# Minibinder designs against Hcp

The target is Hcp, a secreted protein of the type VI secretion system in Pseudomonadota.

Target sequence: MAIYVKIDGIEGDATQESHKSWVEVGSMAFSAGRSISTPSGRAANREASEPSISEVTLSRELDKSSPKFFKEAVAGKVGKKVQIDLVTTGDPGDTYMTYTLENALVSGYSVSANGSGRPSETISLNFSKIELKYTPYDAGHKPQAPIVSSYDIATTKAG

Starting binder sequence: SPRRRALADLVDALSDEFLAEFLEDFARDAREHGYAEDEFDGDGEDLMRGMLRLARRFAAAEPEDRARVAREGMERLARQ

In silico complex, binder last:
């Protein structure tokens, strides 16, 4: 599985057929949750907090695009659309999951190194809305109807 | 500031070789996008202006001095 990121103004060196010049990352993560209480002895009285959704974090090796992420972290003023594609390894690679972040800003940039190999960097993305698009594929690598969900943090509305 | 801290963390994490590589890539990006110092606004603007000036000094430096120019320059910017 490979992870590719498209963000306006930042080109990487990805060579996968449908993701040429995208930024390749080693991992991505975010979390979503809410507090739910179920009072003892009264199952009908569940209560839930409003949802919280974390920033998205990306981890990758330092490369020629790293100064662009640094620039966005220290001086970026305009939110951008960020697309994150999860692609199966193989030929063809199937894009089975797409996360789309609306109005995204780089909120953090950190680097770590421990004496060997290329340094790694972690990039944090703040955003106002996230969309998840899952695309099933059949045995012939043909995409099936996608399943889409979204959440708008600014309005606290799910889609 | 969080911006100066990000630069300080980068300086602390990277060897002289990788700092020079980072600054060289930063300078290349600035040339391709044609940055003007007055296009920046706010606290991030001061840091970016400093980085752009450093990139120009780095590019003008003799090859044997570039790693030192990069580290010393970025350290100074991180402390401001």
């Amino acid at each position: 599985m490979a992870i590719y990121v498209k963000i306006d103004g930042i080109e990487g060196d990805a060579t996968q057929e449908s993701h040429k010049s995208w930024v390749e990352v080693g991992s991505m993560a975010f979390s979503a949750g809410r507090s739910i209480s179920t009072p003892s002895g009264r199952a009908a009285n569940r209560e839930a907090s409003e949802p919280s959704i974390s920033e998205v974090t990306l981890s990758r090796e330092l490369d020629k695009s790293s100064p662009k992420f640094f620039k966005e972290a220290v001086a970026g003023k305009v939110g951008k659309k960020v697309q994150i594609d999860l692609v199966t390894t193989g030929d063809p690679g199937d894009t089975y999951m797409t996360y789309t972040l609306e109005n995204a800003l780089v909120s953090g940039y950190s680097v770590s190194a421990n004496g060997s190999g290329r340094p790694s960097e972690t990039i944090s993305l703040n955003f106002s809305k996230i969309e998840l698009k899952y695309t099933p594929y059949d045995a012939g690598h043909k995409p099936q109807a996608p399943i889409v969900s979204s959440y708008d943090i600014a309005t606290t509305k799910a889609g | 500031s969080p911006r100066r801290r990000a630069l300080a963390d980068l300086v602390d994490a990277l060897s002289d070789e990788f700092l020079a590589e980072f600054l060289e890539d930063f300078a290349r990006d600035a040339r391709e996008h044609g940055y003007a110092e007055d296009e920046f606004d706010g606290d991030g603007e001061d840091l970016m202006r400093g980085m752009l000036r450093l990139a120009r000094r780095f590019a003008a430096a003799e090859p044997e001095d570039r790693a030192r120019v990069a580290r010393e320059g970025m350290e100074r910017l991180a402390r401001q």

All structures and outcomes here are computed predictions, untested by experiment.

## 1. A6F

In the binder's first helix, A6 only grazes target F70 and Y109. Following A6F, the binder is predicted to bind more tightly, and this candidate becomes the template. The ring rests against target A73 and G108, probably covering a surface that alanine is too small to fill.

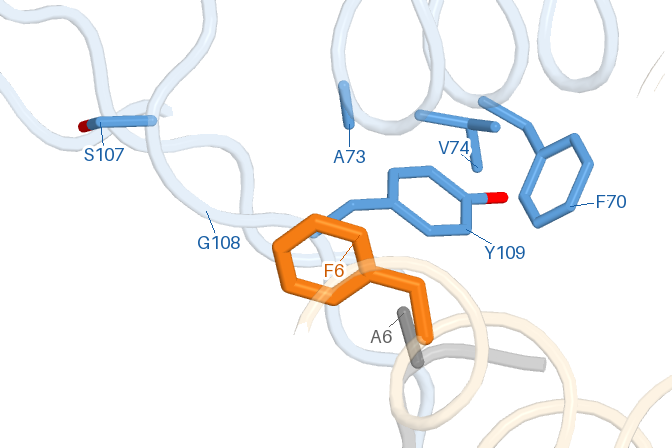
A6F near target F70, A73, G108 and Y109, with the old side chain gray, the new one orange and target residues blue. Dashes in these pictures mark polar contacts in a single prediction; the discussion ignores those that don't recur across predictions.

## 2. F18E

F18, in the binder's second helix, lies against target R118 and P119. The short version for F18E: likely no change in binding, so the template stays. Glutamate keeps the P119 contact, while binder E21 loses its salt bridge to R118. Neither the ring nor that bridge appears essential.

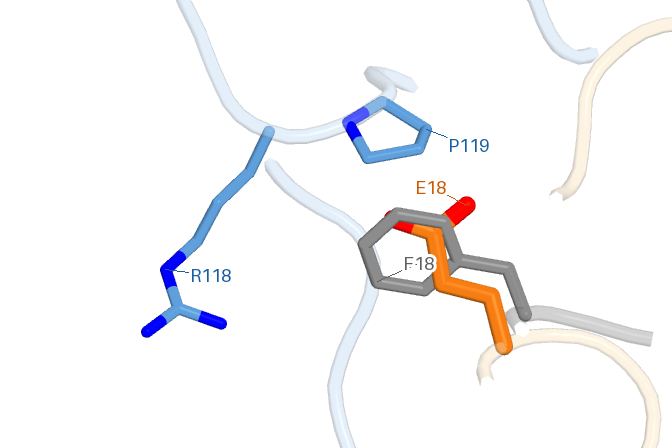
F18E beside target R118 and P119.

## 3. F40D

Binder loop residue F40 contacts target A75. The candidate bearing F40D falls far below the template in predicted binding and is dropped. It has no reliable docked pose. One possible cause is that another negative charge disturbs an already acidic binder loop.

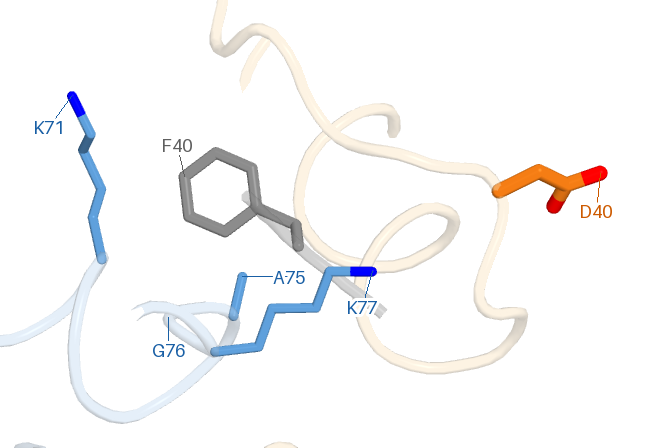
F40D laid onto the template's pose, near target K71, A75 and K77.

## 4. E39L

In the same loop, E39 brushes target A75 and K77. E39L leaves predicted binding on par with the template and is not kept. Leucine makes no consistent target contact, suggesting that this position is peripheral.

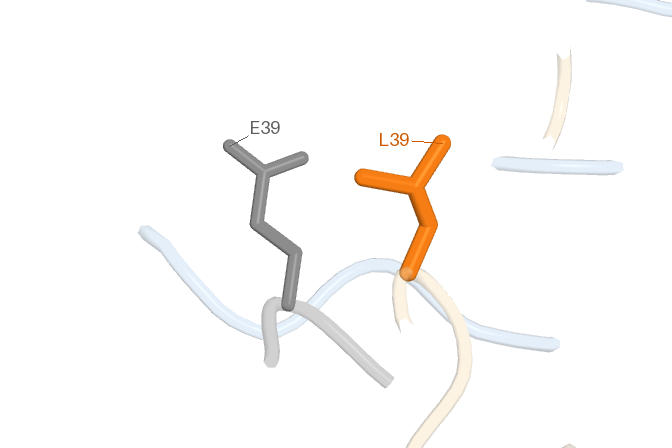
E39L, with the old binder laid onto the new pose and no target residue close enough to draw.

## 5. L14M/F18M/G44N

Binder L14, just past the first helix, contacts target L62 and P119. Binder F18 meets target R118 and P119, and the binder's loop glycine G44 skims target V74 and A75. Following L14M/F18M/G44N, binding is predicted to be far weaker, and the template stands. No dependable pose emerges. Losing leucine's shape or glycine's backbone freedom could matter, but the mutations cannot be judged separately.

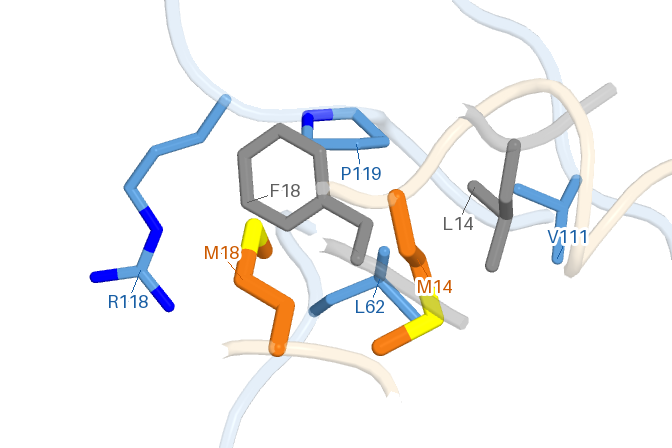
L14M and F18M near target L62, V111, R118 and P119.

## 6. H33E

H33, late in the binder's second helix, makes only glancing contact with target K68. The short version for H33E: likely much better binding, and a new template. Glutamate lies along K68 and forms a salt bridge with it. Pairing that lysine with an opposite charge plausibly explains the gain.

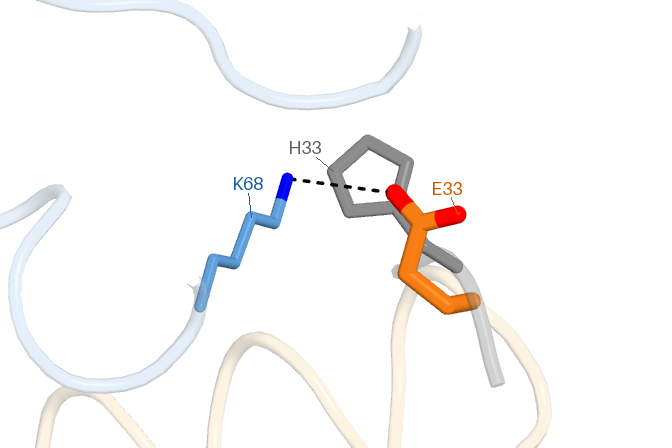
H33E beside target K68.

## 7. D9T

D9, in the binder's first helix, has no persistent target contact. The candidate bearing D9T outperforms the template in predicted binding and replaces it. Threonine contacts target Y109 and S110 and hydrogen bonds to the backbone of V111. A small, neutral hydroxyl side chain probably suits this strand better than a carboxylate, which is costly to strip of water.

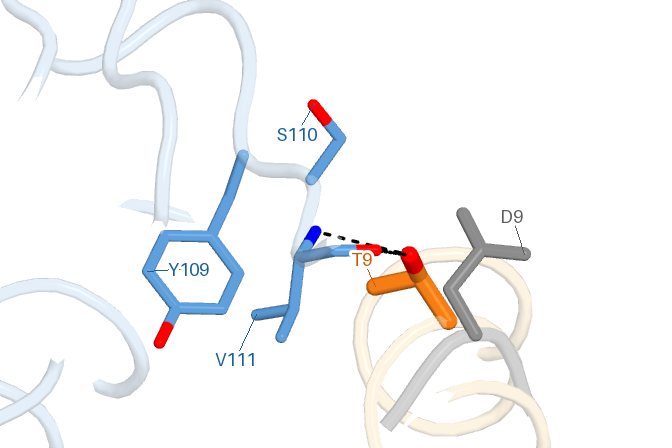
D9T beside target Y109, S110 and V111.

## 8. P2R/R3K/F18E

At the start of the binder's first helix, P2 makes no lasting target contact, while R3 rests on target V74 and hydrogen bonds to its backbone. Binder F18 still meets target R118 and P119. P2R/R3K/F18E gives a binder that is likely tighter than the template, and all three mutations carry forward.

R2 hydrogen bonds to the backbone of target S107, K3 preserves both V74 interactions, and E18 keeps P119. Binder F6, T9 and L10's helix neighbor L14 lose contacts with target F70, Y109 and V111, respectively. F18E was neutral alone, which hints at the helix tip, but no single mutation can take the credit.

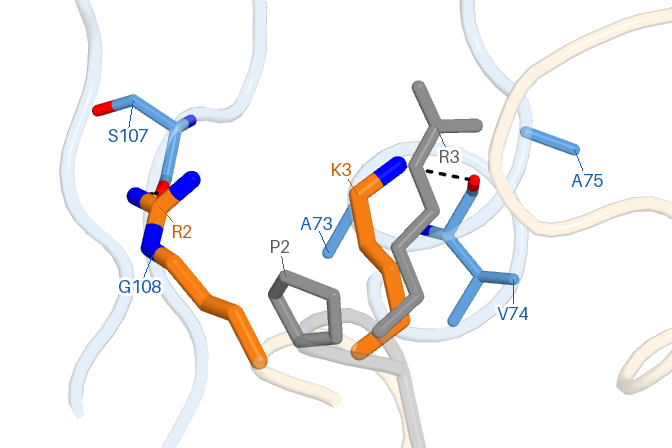
P2R and R3K near target A73, V74, S107 and G108.

## 9. L47F

L47, in the binder's third helix, sits against target V74. Following L47F, the binder is predicted to bind far less tightly, so leucine stays. The model cannot place this candidate with confidence. A rigid ring may be too bulky for the space beside V74.

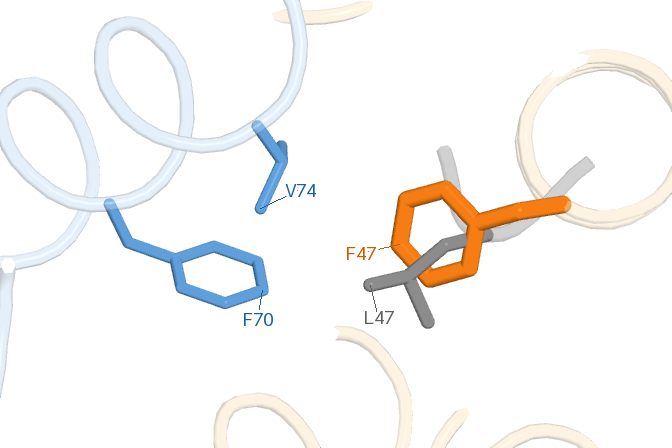
L47F near target F70 and V74.

## 10. G44L

Binder loop residue G44 lies at the edge of contact with target V74. The short version for G44L: likely much worse binding, so it is discarded. Leucine reaches V74, but binder K3 loses both its interactions with that residue, and binder F6 loses target G108. The added side chain seems to displace the first helix, though the loop may also need glycine's flexibility.

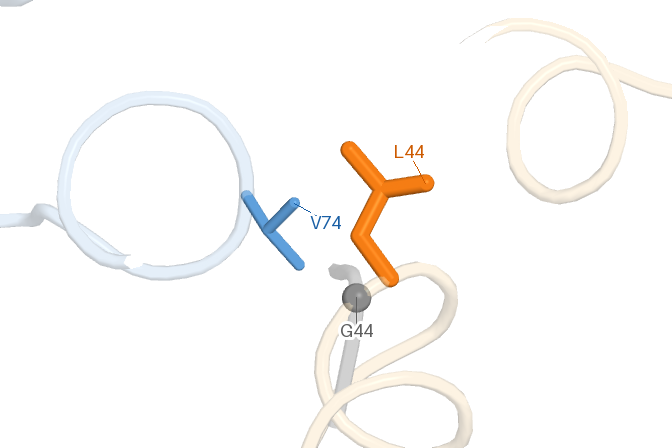
G44L beside target V74.

## 11. D25W

D25, in the binder's second helix, contacts target K64 and P67. The candidate bearing D25W is predicted to perform like the template and is set aside. Tryptophan keeps both contacts and adds target D63, while binder E45 gains a salt bridge to target K77. Covering more of this largely polar patch apparently earns little.

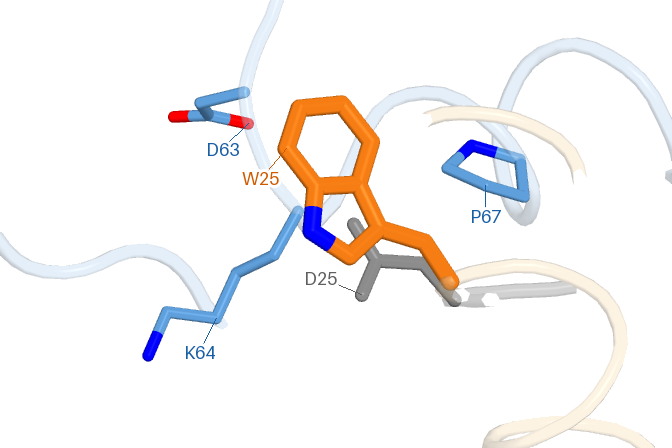
D25W near target D63, K64 and P67.

## 12. F40Q

In the current template, binder F40 lies against target K71 and A75. With F40Q, the binder is likely on par with the template, which is retained. Glutamine only grazes target K77, but binder D38 and E45 form salt bridges with that lysine and may compensate. The ring is dispensable here, suggesting that F40D suffered from aspartate's charge or short shape.

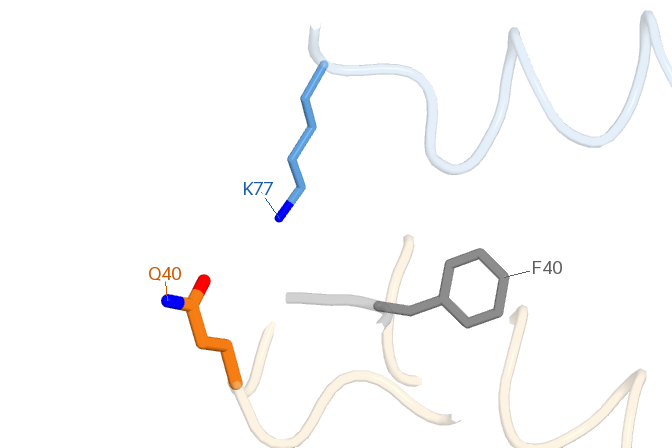
F40Q near target K77, with the old binder laid onto the new pose.

## 13. F6W

Binder F6 covers target A73, G108 and Y109. Following F6W, the binder is expected to bind about as tightly as the template, so phenylalanine stays. Tryptophan adds target S107, while binder L10 loses target F70. The site seems to accept a larger ring without rewarding it.

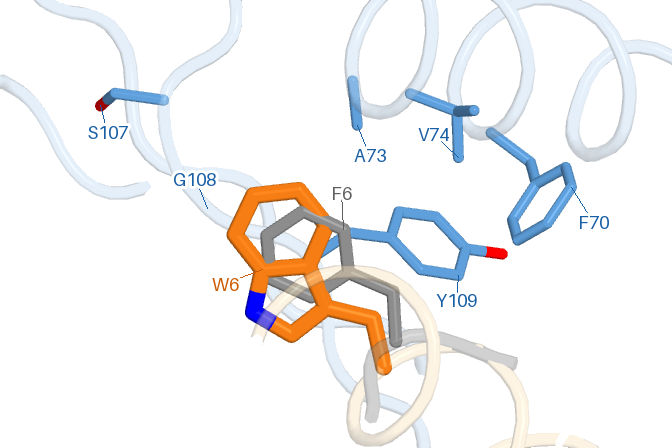
F6W near target A73, S107, G108 and Y109.

## 14. F6N

This candidate also replaces binder F6, the ring over target A73, G108 and Y109. The short version for F6N: likely worse binding, and the template is unchanged. Asparagine touches Y109 and hydrogen bonds to its backbone but gives up A73 and G108. Binder L10 loses target F70, and gains at binder F26, E45 and M48 do not rescue the candidate. Taken with alanine and tryptophan, this suggests that aromatic coverage matters more here than a hydrogen bond.

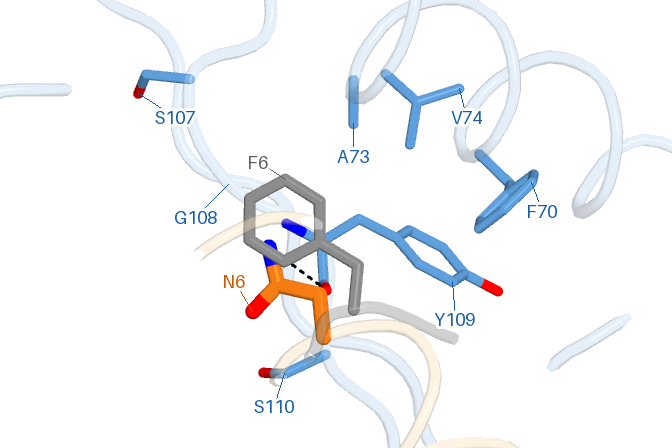
F6N near target A73, G108 and Y109.

## 15. D43P

Binder loop residue D43 has marginal contact with target V74. The candidate bearing D43P roughly matches the template in predicted binding and is not adopted. Proline makes no regular target contact. Binder E45 gains a salt bridge to target K77, and binder M48 loses target V74. The loop apparently tolerates a constrained backbone at this position.

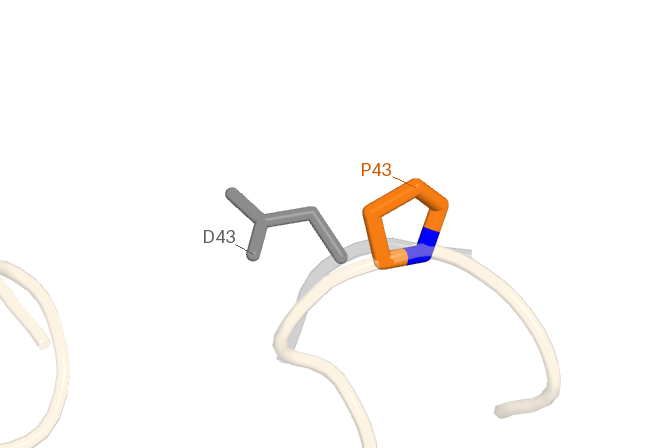
D43P, with no target residue close enough to draw.

## 16. F22L/Y35F/G44P

F22, in the binder's second helix, contacts target S66, P67 and F70. In the following loop, binder Y35 leans on target K71 and binder G44 skims target V74. F22L/Y35F/G44P yields a binder that is likely far looser than the template, and it is dropped. Its placement on the target is uncertain. G44P is suspect, since every candidate replacing that glycine fares badly, but losing the F22 ring or Y35 hydroxyl could also contribute.

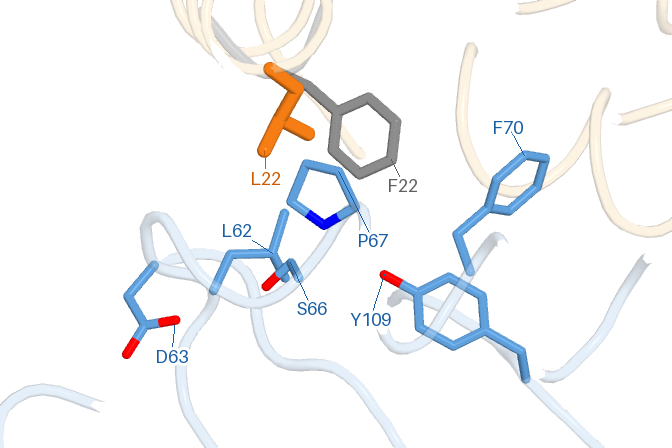
F22L, with the variant laid onto the template's pose, near target S66, P67 and F70.

## 17. T9S

Binder T9 contacts target S110 and V111 and hydrogen bonds to the V111 backbone. Following T9S, predicted binding is about the same, and threonine stays. Serine preserves these interactions, and binder F6 regains target F70. The shared hydroxyl probably matters more than threonine's methyl group.

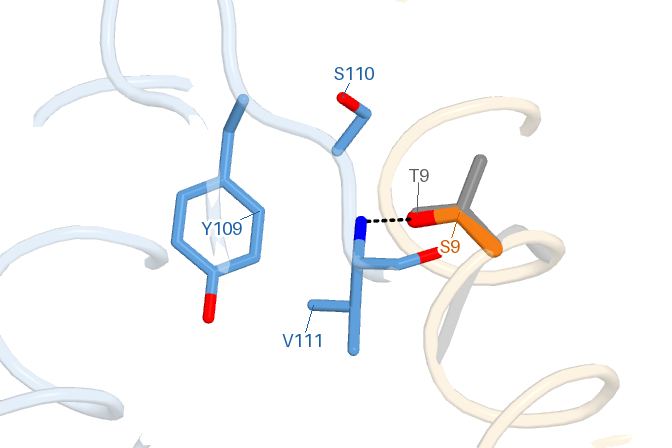
T9S beside target Y109, S110 and V111.

## 18. R2N

Binder R2 hydrogen bonds to the backbone of target S107. The short version for R2N: likely no change in binding, so the template holds. Asparagine has no stable target contact, while binder F6 regains target F70. The S107 bond therefore looks dispensable and is unlikely to explain the gain from P2R/R3K/F18E by itself.

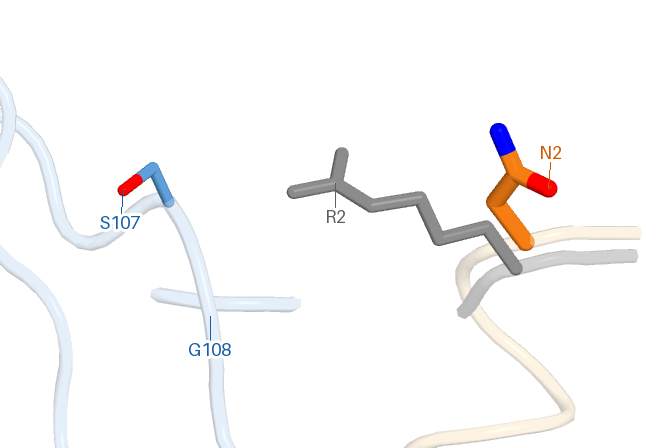
R2N near target S107 and G108.

## The overall best design

Candidate 8 is the best design, carrying P2R/R3K/A6F/D9T/F18E/H33E. It is predicted to bind far better than the starting binder, with a confidently modelled interface.

Final binder sequence: SRKRRFLATLVDALSDEELAEFLEDFARDAREEGYAEDEFDGDGEDLMRGMLRLARRFAAAEPEDRARVAREGMERLARQ

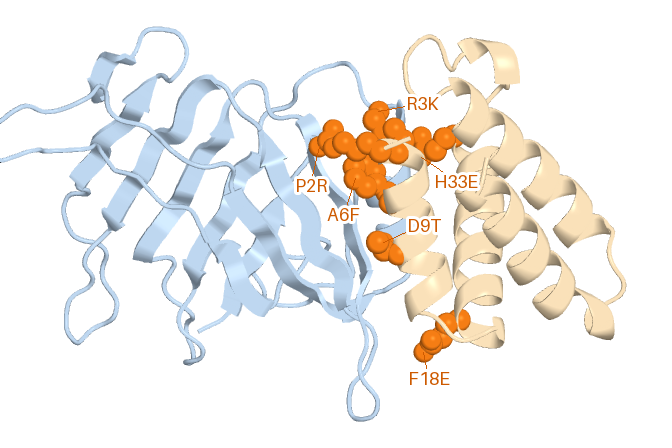
The final complex, with the target pale blue, the binder pale orange and side chains that differ from the start shown as orange spheres.

## What Hcp wants from a binder

The predictions favor nonpolar coverage of the target helix from S66 to A75 and the neighboring strand from G108 to V111. Binder L7, L10, F22 and M51 gather on target F70, while binder F22 and F26 cover target P67. Binder K3, L47 and M48 meet target V74, and binder L14 reaches target L62 and P119. Most of these positions are not tested singly, so their importance is inferred from contacts.

The clearest predicted preferences are an aromatic ring at binder position 6, a small hydroxyl side chain at 9 for the backbone of target V111, and glutamate at 33 near target K68. Position 33 gives the largest predicted gain, although in the final model the salt bridge to K68 comes from binder D29, so the benefit may reflect local negative charge more than one fixed pair.

Binder positions 2, 18, 25, 39 and 43 tolerate the substitutions tried, and 40 accepts glutamine. The predictions argue against a small side chain at 6, aspartate at 40, phenylalanine at 47 and replacing G44. Extra contacts alone do not ensure better predicted binding, especially around target V74, where added bulk appears to disrupt the fit.